# Reading a nanobody interface on a PepSY domain

Target, a PepSY domain-containing protein from Stappiaceae: MTHSKTCRSVQTGLLASSILIGTGAVAIAQIQTGDTVGTSVSQIAHKLETSGYDIREIEVKNNRIEVDVLLDGTKLEIKVDPRSGEVIRVEID

Starting nanobody: QVQLQESGGGLVQAGGSLRLSCAASGSISSKYITTWYRQAPGKQREWVATMLKSGRIYYASSVEGRFTLSRDNAKNTVYLQMNSLKPEDTAVYYCNLYLSGEEYWGQGTQVTVSS

Predicted structure:
Amino acid sequence: MTHSKTCRSVQTGLLASSILIGTGAVAIAQIQTGDTVGTSVSQIAHKLETSGYDIREIEVKNNRIEVDVLLDGTKLEIKVDPRSGEVIRVEID
Amino acid sequence: QVQLQESGGGLVQAGGSLRLSCAASGSISSKYITTWYRQAPGKQREWVATMLKSGRIYYASSVEGRFTLSRDNAKNTVYLQMNSLKPEDTAVYYCNLYLSGEEYWGQGTQVTVSS
Repeated sequence: MTHSKTCRSVQTGLLASSILIGTGAVAIAQIQTGDTVGTSVSQIAHKLETSGYDIREIEVKNNRIEVDVLLDGTKLEIKVDPRSGEVIRVEID
Repeated sequence: QVQLQESGGGLVQAGGSLRLSCAASGSISSKYITTWYRQAPGKQREWVATMLKSGRIYYASSVEGRFTLSRDNAKNTVYLQMNSLKPEDTAVYYCNLYLSGEEYWGQGTQVTVSS
């Protein structure tokens, strides 16, 4: 399972910082760059919790919402554009 | 349909305290996500605090340590206790409720902190 079949495109610049853990995919897919998660803290928090993430911290900046999360023991930082609701970046902490 | 009533705003001197309330009406039988926002004149709306369905609470850094969010499930009411108020906290405070993919907003309550 790889990433080319699931993503809009492997836009290389945007995916350079993403980790695509493409294994025998179950319904629980990782949040990836380009996914729509929400335009408000409430929407984003709801989406992350229902997707299996444990939210550790939330930081709201002028042009992005940054959420530190835990997924299966891995600490990640998810950055969201609050205008579009799309994930800008996912980084391992 | 859910209606939100905010109350508890007012004029207070710097260093003082206020407690805002956000009461939800209608037929609500489940927990919900509650968020407070605020908007000062000429500024964008600013996130203040969120309480998740689990009861976990997150605060904006500008208010952490001074504001406390709590919930009384029997009254369907969420409280924002605001201590050590500063003139910078002057704003209209809005309660937002997120339930099953829908958002509901209160009309807002004015908080004015004089120096």

The site pairs a target helix (Val41 to Thr50, just after loop residue Ser40) with a strand (Asp54 to Val60). The nanobody's CDR1 and CDR3 face the helix, while CDR2 and framework Trp47 reach both helix and strand. Numbering is sequential along each chain rather than by an antibody scheme.

All structures and outcomes here are computed, and none has been checked by experiment. Each mutant is built on the running best and compared with it. Changes always refer to nanobody residues.

## The helix face

Ile33Trp/Tyr59Phe/Tyr98Val scores far below the starting design. Originally, Ile33 in CDR1 and Tyr98 in CDR3 both rest against target Ser42 and His46, with Tyr98 also covering Gln43. Tyr59 has no steady contact. The mutant cannot be placed reliably, perhaps because enlarging one side chain and shrinking the other spoils the fit to the helix.

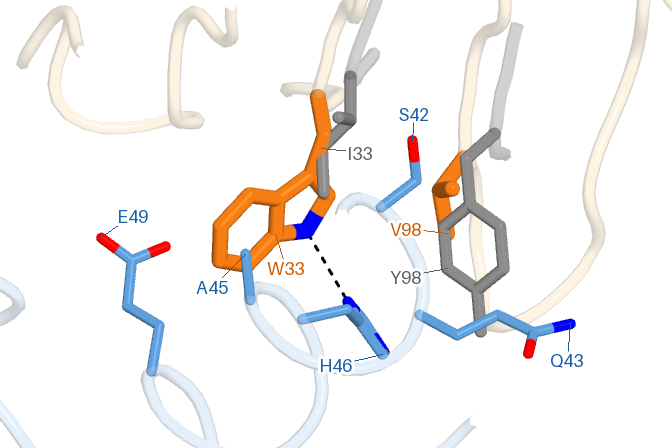
Ile33Trp and Tyr98Val near target Ser42, Gln43 and His46, with old side chains gray, new ones orange and target residues blue. Dashes in these pictures mark polar contacts in a single prediction; only those that persist from model to model count as bonds in the text.

Leu52Arg/Glu103Tyr is predicted to destabilize the complex severely. Leu52 in CDR2 lies against target Glu49, and Glu103 in CDR3 hydrogen-bonds to target Gln43. Arginine beside a glutamate looks attractive on paper, but no dependable pose emerges to support a salt bridge.

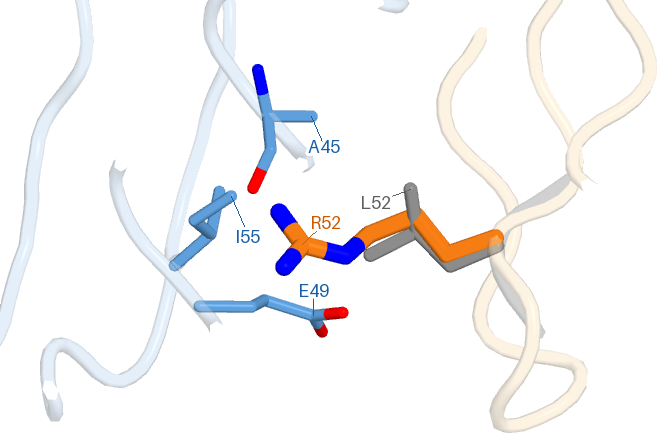
Leu52Arg overlaid on the earlier pose, beside target Ala45, Glu49 and Ile55.

## The strand edge and the CDR3 contacts

Arg56Glu/Tyr98Ser falls far below the running best. The nanobody's Arg56 forms a salt bridge with target Asp54 and hydrogen-bonds to the backbone of target Ile55. Glutamate would probably repel that aspartate, while serine removes the ring covering the helix. The mutant's placement is uncertain.

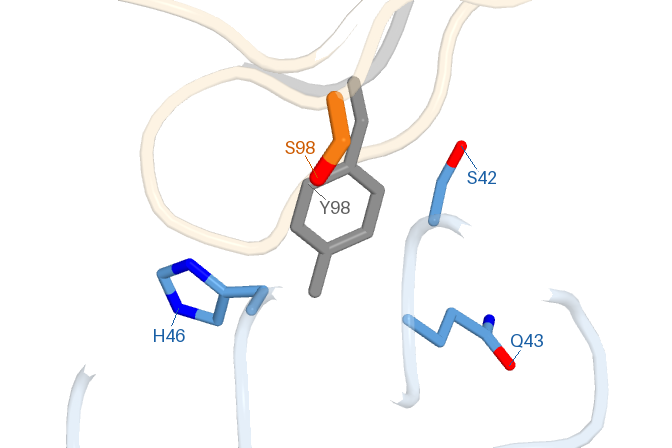
Tyr98Ser beside target Ser42, Gln43 and His46.

With Thr50Ala/Arg56Ser, the complex is predicted to be strongly destabilized. The nanobody's Thr50 contacts target Val41, and alanine offers less surface there. Serine has neither the charge nor the reach of Arg56. Either loss could explain why no clear binding mode appears.

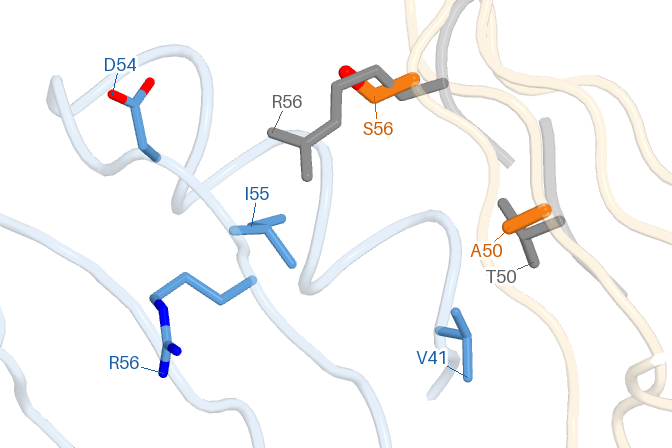
Thr50Ala and Arg56Ser with target Val41, Asp54 and Ile55.

Tyr59His/Tyr98Arg also scores far lower and yields no trustworthy pose. Since position 59 has no steady target contact, suspicion falls on 98, where a flexible, charged chain replaces a flat ring against the helix.

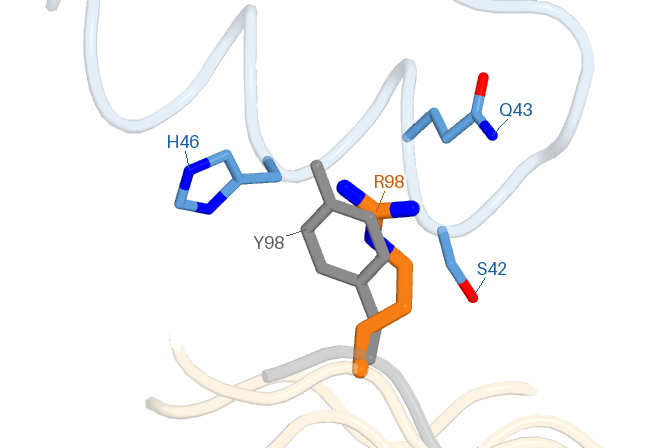
Tyr98Arg overlaid on the earlier pose, near target Ser42, Gln43 and His46.

Arg56Lys/Tyr98Phe is predicted to stabilize the complex greatly and becomes the running best. Lysine keeps both the salt bridge to target Asp54 and the bond to the Ile55 backbone. Phenylalanine covers the same helix residues as tyrosine. The charge and the ring are preserved, but the unchanged contacts do not explain the gain or show which change supplies it.

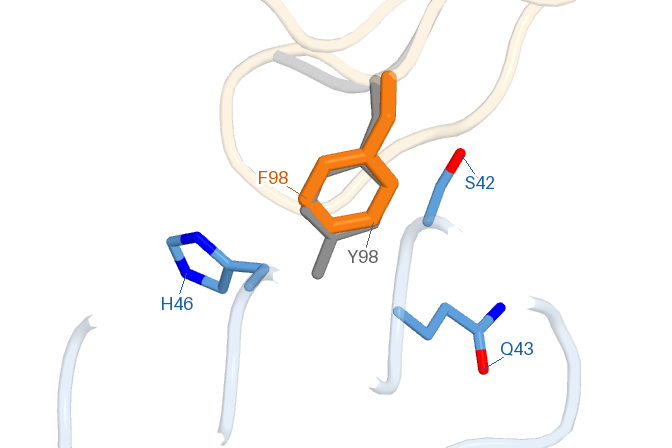
Tyr98Phe against target Ser42, Gln43 and His46.

## CDR1 and CDR3 along the helix

Ile33Val/Glu103Tyr scores far below this new running best, with no reliable placement. Valine shortens the side chain touching target Ser42 and His46. Glu103 now hydrogen-bonds to both target Ser40 and Gln43, and a bulky tyrosine may fit that polar spot poorly.

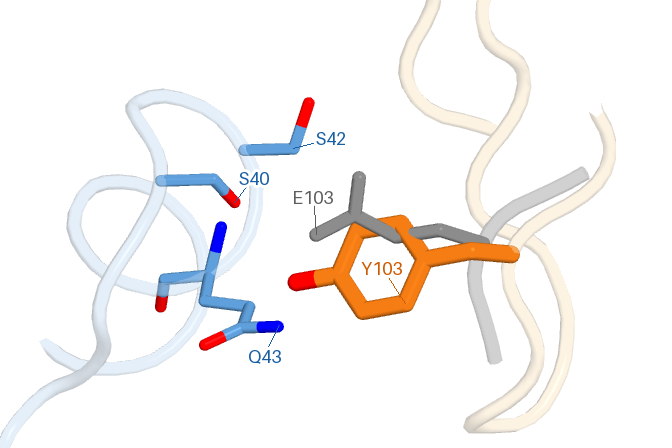
Glu103Tyr overlaid on the earlier pose, by target Ser40, Ser42 and Gln43.

Ile33Met/Ser54Arg/Phe98Tyr is predicted to destabilize the complex sharply. Methionine keeps isoleucine's contacts and adds target Ala45, and tyrosine keeps phenylalanine's. In CDR2, Ser54 only grazes target Glu49, and arginine merely brushes Glu49 and Asp54 without forming a salt bridge. These contacts leave the drop unexplained.

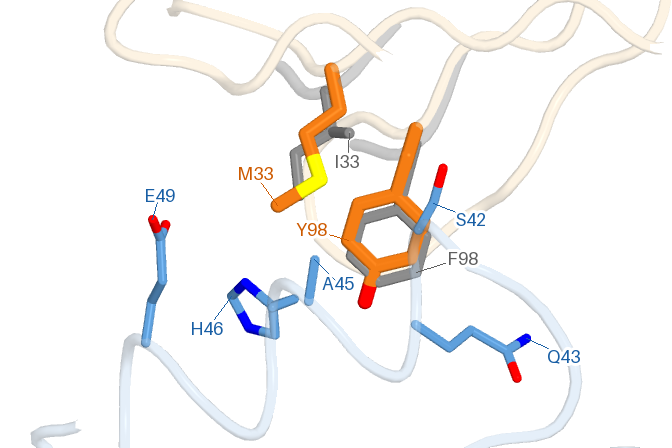
Ile33Met and Phe98Tyr near target Ser42, Gln43, Ala45 and His46.

For Ile33Leu/Phe98Ile, the score is again far below the running best. The nanobody shifts: Leu33 moves to target Ala45 and Glu49, and Ile98 to target His46, Glu49 and Thr50, both leaving Ser42.

The nanobody's Lys53 gains salt bridges to Glu49 and Asp54. However, its Thr35 loses a hydrogen bond to Ser42, and its Trp47 gives up target Ile58 and Val60 while picking up Ser42. The new charge pairs apparently cannot compensate for the lost fit.

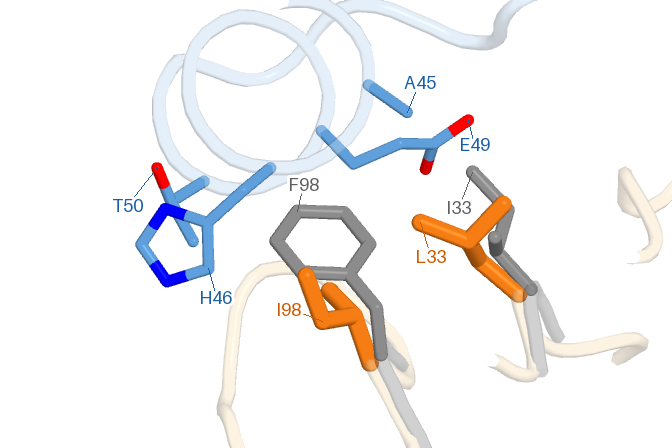
Ile33Leu and Phe98Ile with the old nanobody overlaid on the new pose, near target Ala45, His46, Glu49 and Thr50.

Ile57Thr/Glu103His is predicted to destabilize the complex considerably. Neither residue at CDR2 position 57 contacts the target steadily. Histidine only skims target Ser40, Ser42 and Gln43, giving up glutamate's hydrogen bonds, and the bond from the nanobody's Thr35 to Ser42 also disappears. Those losses may contribute, as may an indirect effect on CDR2's shape.

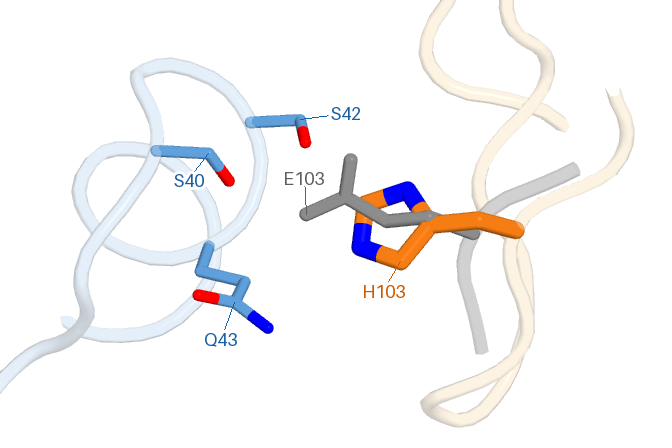
Glu103His near target Ser40, Ser42 and Gln43.

## CDR2 across the strand and helix

Tyr58Phe/Leu99Gln/Glu103His scores above the running best and replaces it. In CDR2, Tyr58 lay over target Ile55, Glu57 and Ile58 and hydrogen-bonded to the Ile55 backbone. Phenylalanine loses that bond but keeps the packing and extends it to target Arg56. CDR3 position 99 has no steady contact before or after.

His103 makes the same faint contacts as in the previous mutant, so losing glutamate's bonds is evidently tolerable, at least here. Better ring packing is a plausible, unisolated source of the gain.

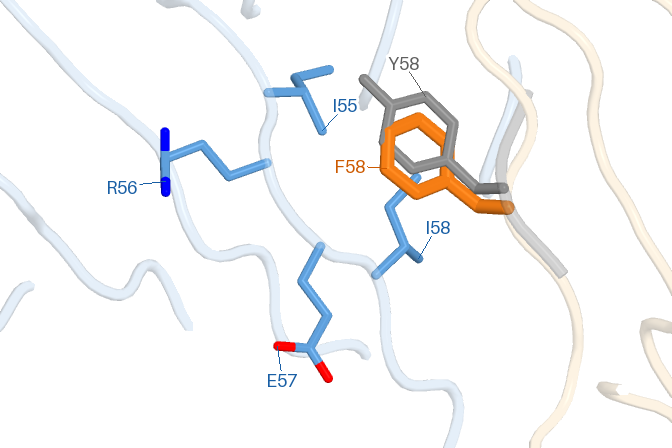
Tyr58Phe over target Ile55, Arg56, Glu57 and Ile58.

Lys56Phe/Asn96Met lands far below the updated running best, and its pose is unresolved. Phenylalanine can reproduce neither lysine's salt bridge to target Asp54 nor its bond to the Ile55 backbone. Methionine puts a longer, nonpolar chain where CDR3's Asn96 lightly touched target Ser42.

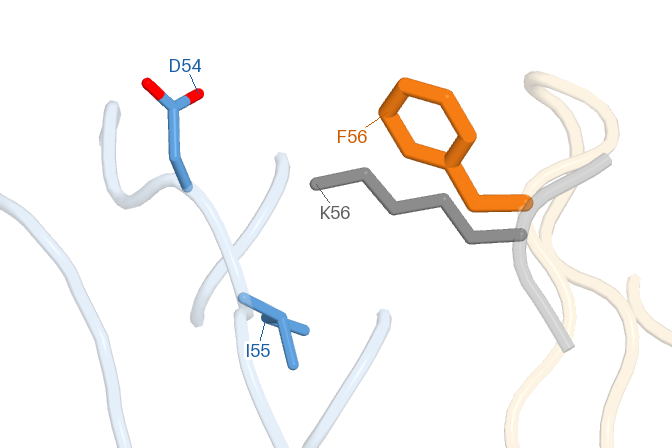
Lys56Phe beside target Asp54 and Ile55.

Phe58Tyr/Phe98Asp is predicted to destabilize the complex heavily, leaving no credible pose. Tyrosine already fitted against the strand in earlier designs, so aspartate is the likelier cause. It substitutes a small, charged group for the ring over target Ser42, Gln43 and His46.

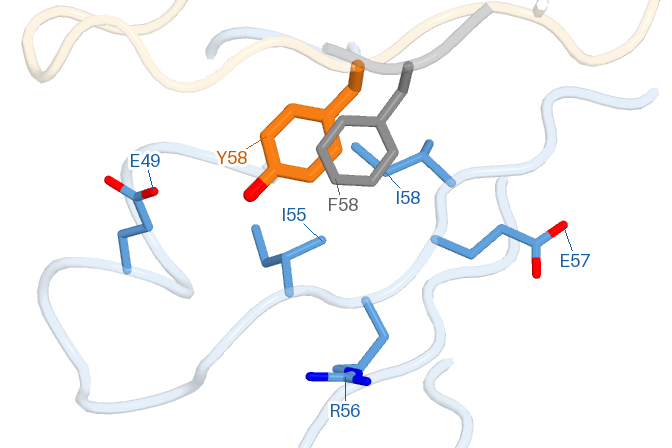
Phe58Tyr near target Ile55, Arg56, Glu57 and Ile58.

Ile33Gln/Phe58Ala scores far lower than the running best. Glutamine makes a hydrophobic contact with the helix polar, and alanine removes the ring spanning target Ile55 through Ile58. With both surfaces altered, the prediction finds no settled position for the nanobody.

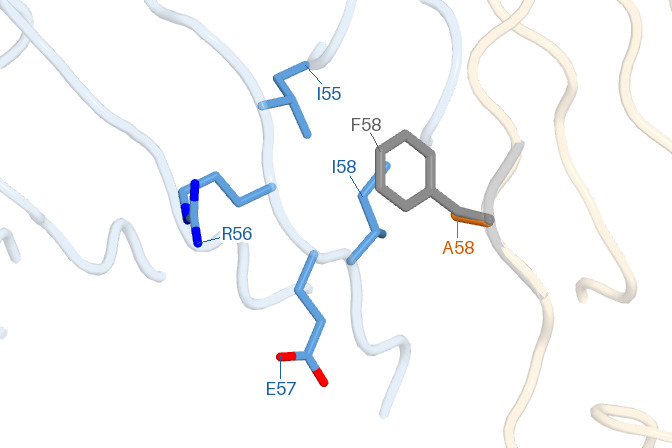
Phe58Ala overlaid on the earlier pose, along target Ile55 through Ile58.

Leu52Asn/Phe58Gly/Tyr59Asp brings a large predicted destabilization, and its placement is also doubtful. Leu52 now rests on target Ala45, a nonpolar partner probably ill suited to asparagine. Glycine removes the side chain covering the strand and may loosen the backbone. Aspartate adds charge where Tyr59 just brushed target Ile58.

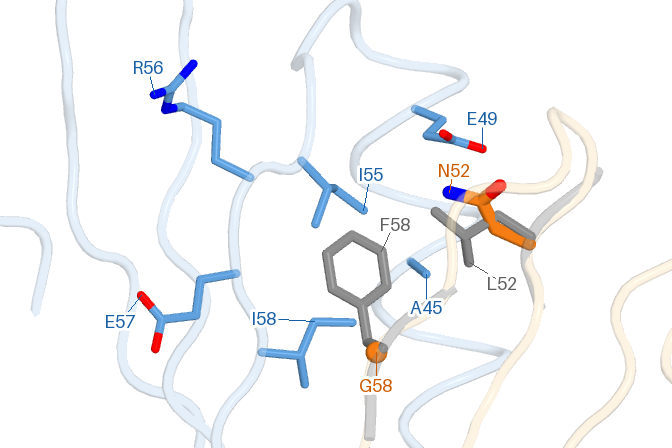
Leu52Asn and Phe58Gly overlaid on the earlier pose, with target Ala45, Glu49 and Ile55 through Ile58.

Thr35His/Leu52Asn/Lys56Leu scores far below the running best, without a dependable pose. Histidine may be too large to mimic the bond from CDR1's Thr35 to target Ser42. Asparagine again replaces the hydrophobic contact with target Ala45, and leucine cannot pair with target Asp54.

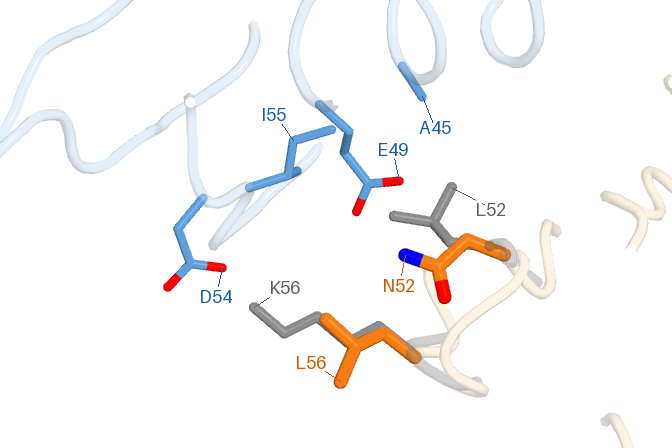
Leu52Asn and Lys56Leu overlaid on the earlier pose, near target Ala45, Glu49, Asp54 and Ile55.

## Around target Ser42 and Gln43

Phe98Tyr/His103Gln is predicted to stabilize the complex and is carried forward. Tyrosine covers the same helix residues as phenylalanine, and glutamine only grazes target Gln43.

Elsewhere, the nanobody's framework Tyr37 gains hydrogen bonds to the side chain and backbone of target Ser42. Its Ile33 trades Ser42 for Ala45, and its Thr50 leaves target Val41. The gain may come from this resettling. It also suggests that Tyr98 alone does not explain the earlier drop with Ile33Met/Ser54Arg/Phe98Tyr.

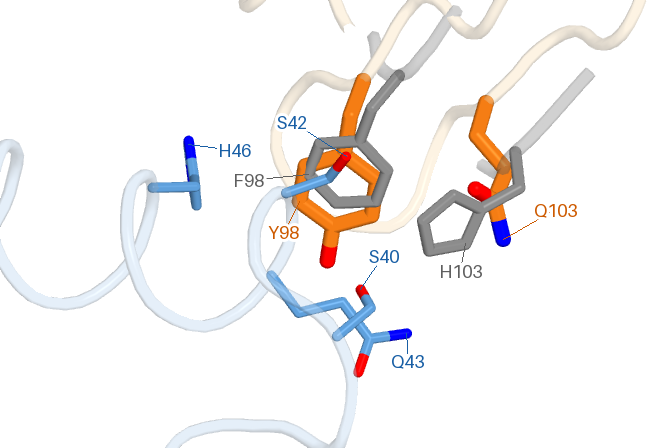
Phe98Tyr and His103Gln with target Ser40, Ser42, Gln43 and His46.

## What this target wants

That mutant is the overall best: QVQLQESGGGLVQAGGSLRLSCAASGSISSKYITTWYRQAPGKQREWVATMLKSGKIFYASSVEGRFTLSRDNAKNTVYLQMNSLKPEDTAVYYCNLYQSGEQYWGQGTQVTVSS

It differs from the start by Arg56Lys/Tyr58Phe/Leu99Gln/Glu103Gln, scores far above it and has a confidently predicted interface.

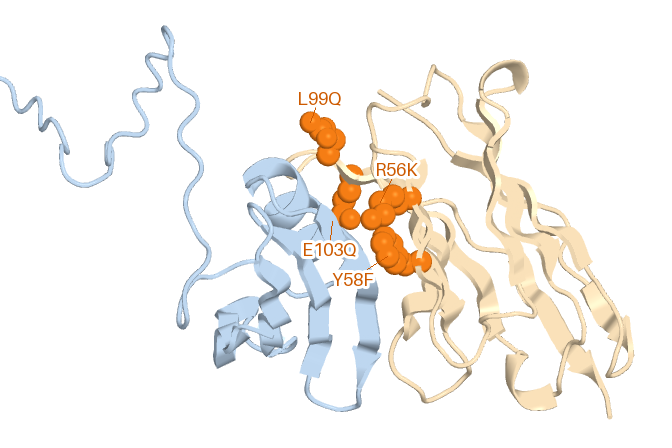
The final complex, with the target pale blue, the nanobody pale orange and side chains that differ from the start as orange spheres.

Because the changes came in groups, preferences at single positions are inferences. On the strand, the predictions favor a long, positive side chain at nanobody position 56, reaching target Asp54 and the Ile55 backbone. They also favor an aromatic ring at 58, with Trp47 covering target Val41, Ile58 and Val60.

On the helix, they favor tyrosine or phenylalanine at 98, with hydrophobic Ile33 and Leu52 retained. Polar partners complete the final model: the nanobody's Thr35, Tyr37 and Asn96 hydrogen-bond to target Ser42, its Lys53 and Ser100 to His46, and its Ser54 backbone to Glu49. Position 103 accommodates glutamate, histidine or glutamine, although both mutants with tyrosine there score poorly.

The predictions argue against removing either ring, neutralizing or reversing the charge at 56, and replacing Ile33 or Leu52. They also give no support to adding arginine merely because an acidic target residue is nearby.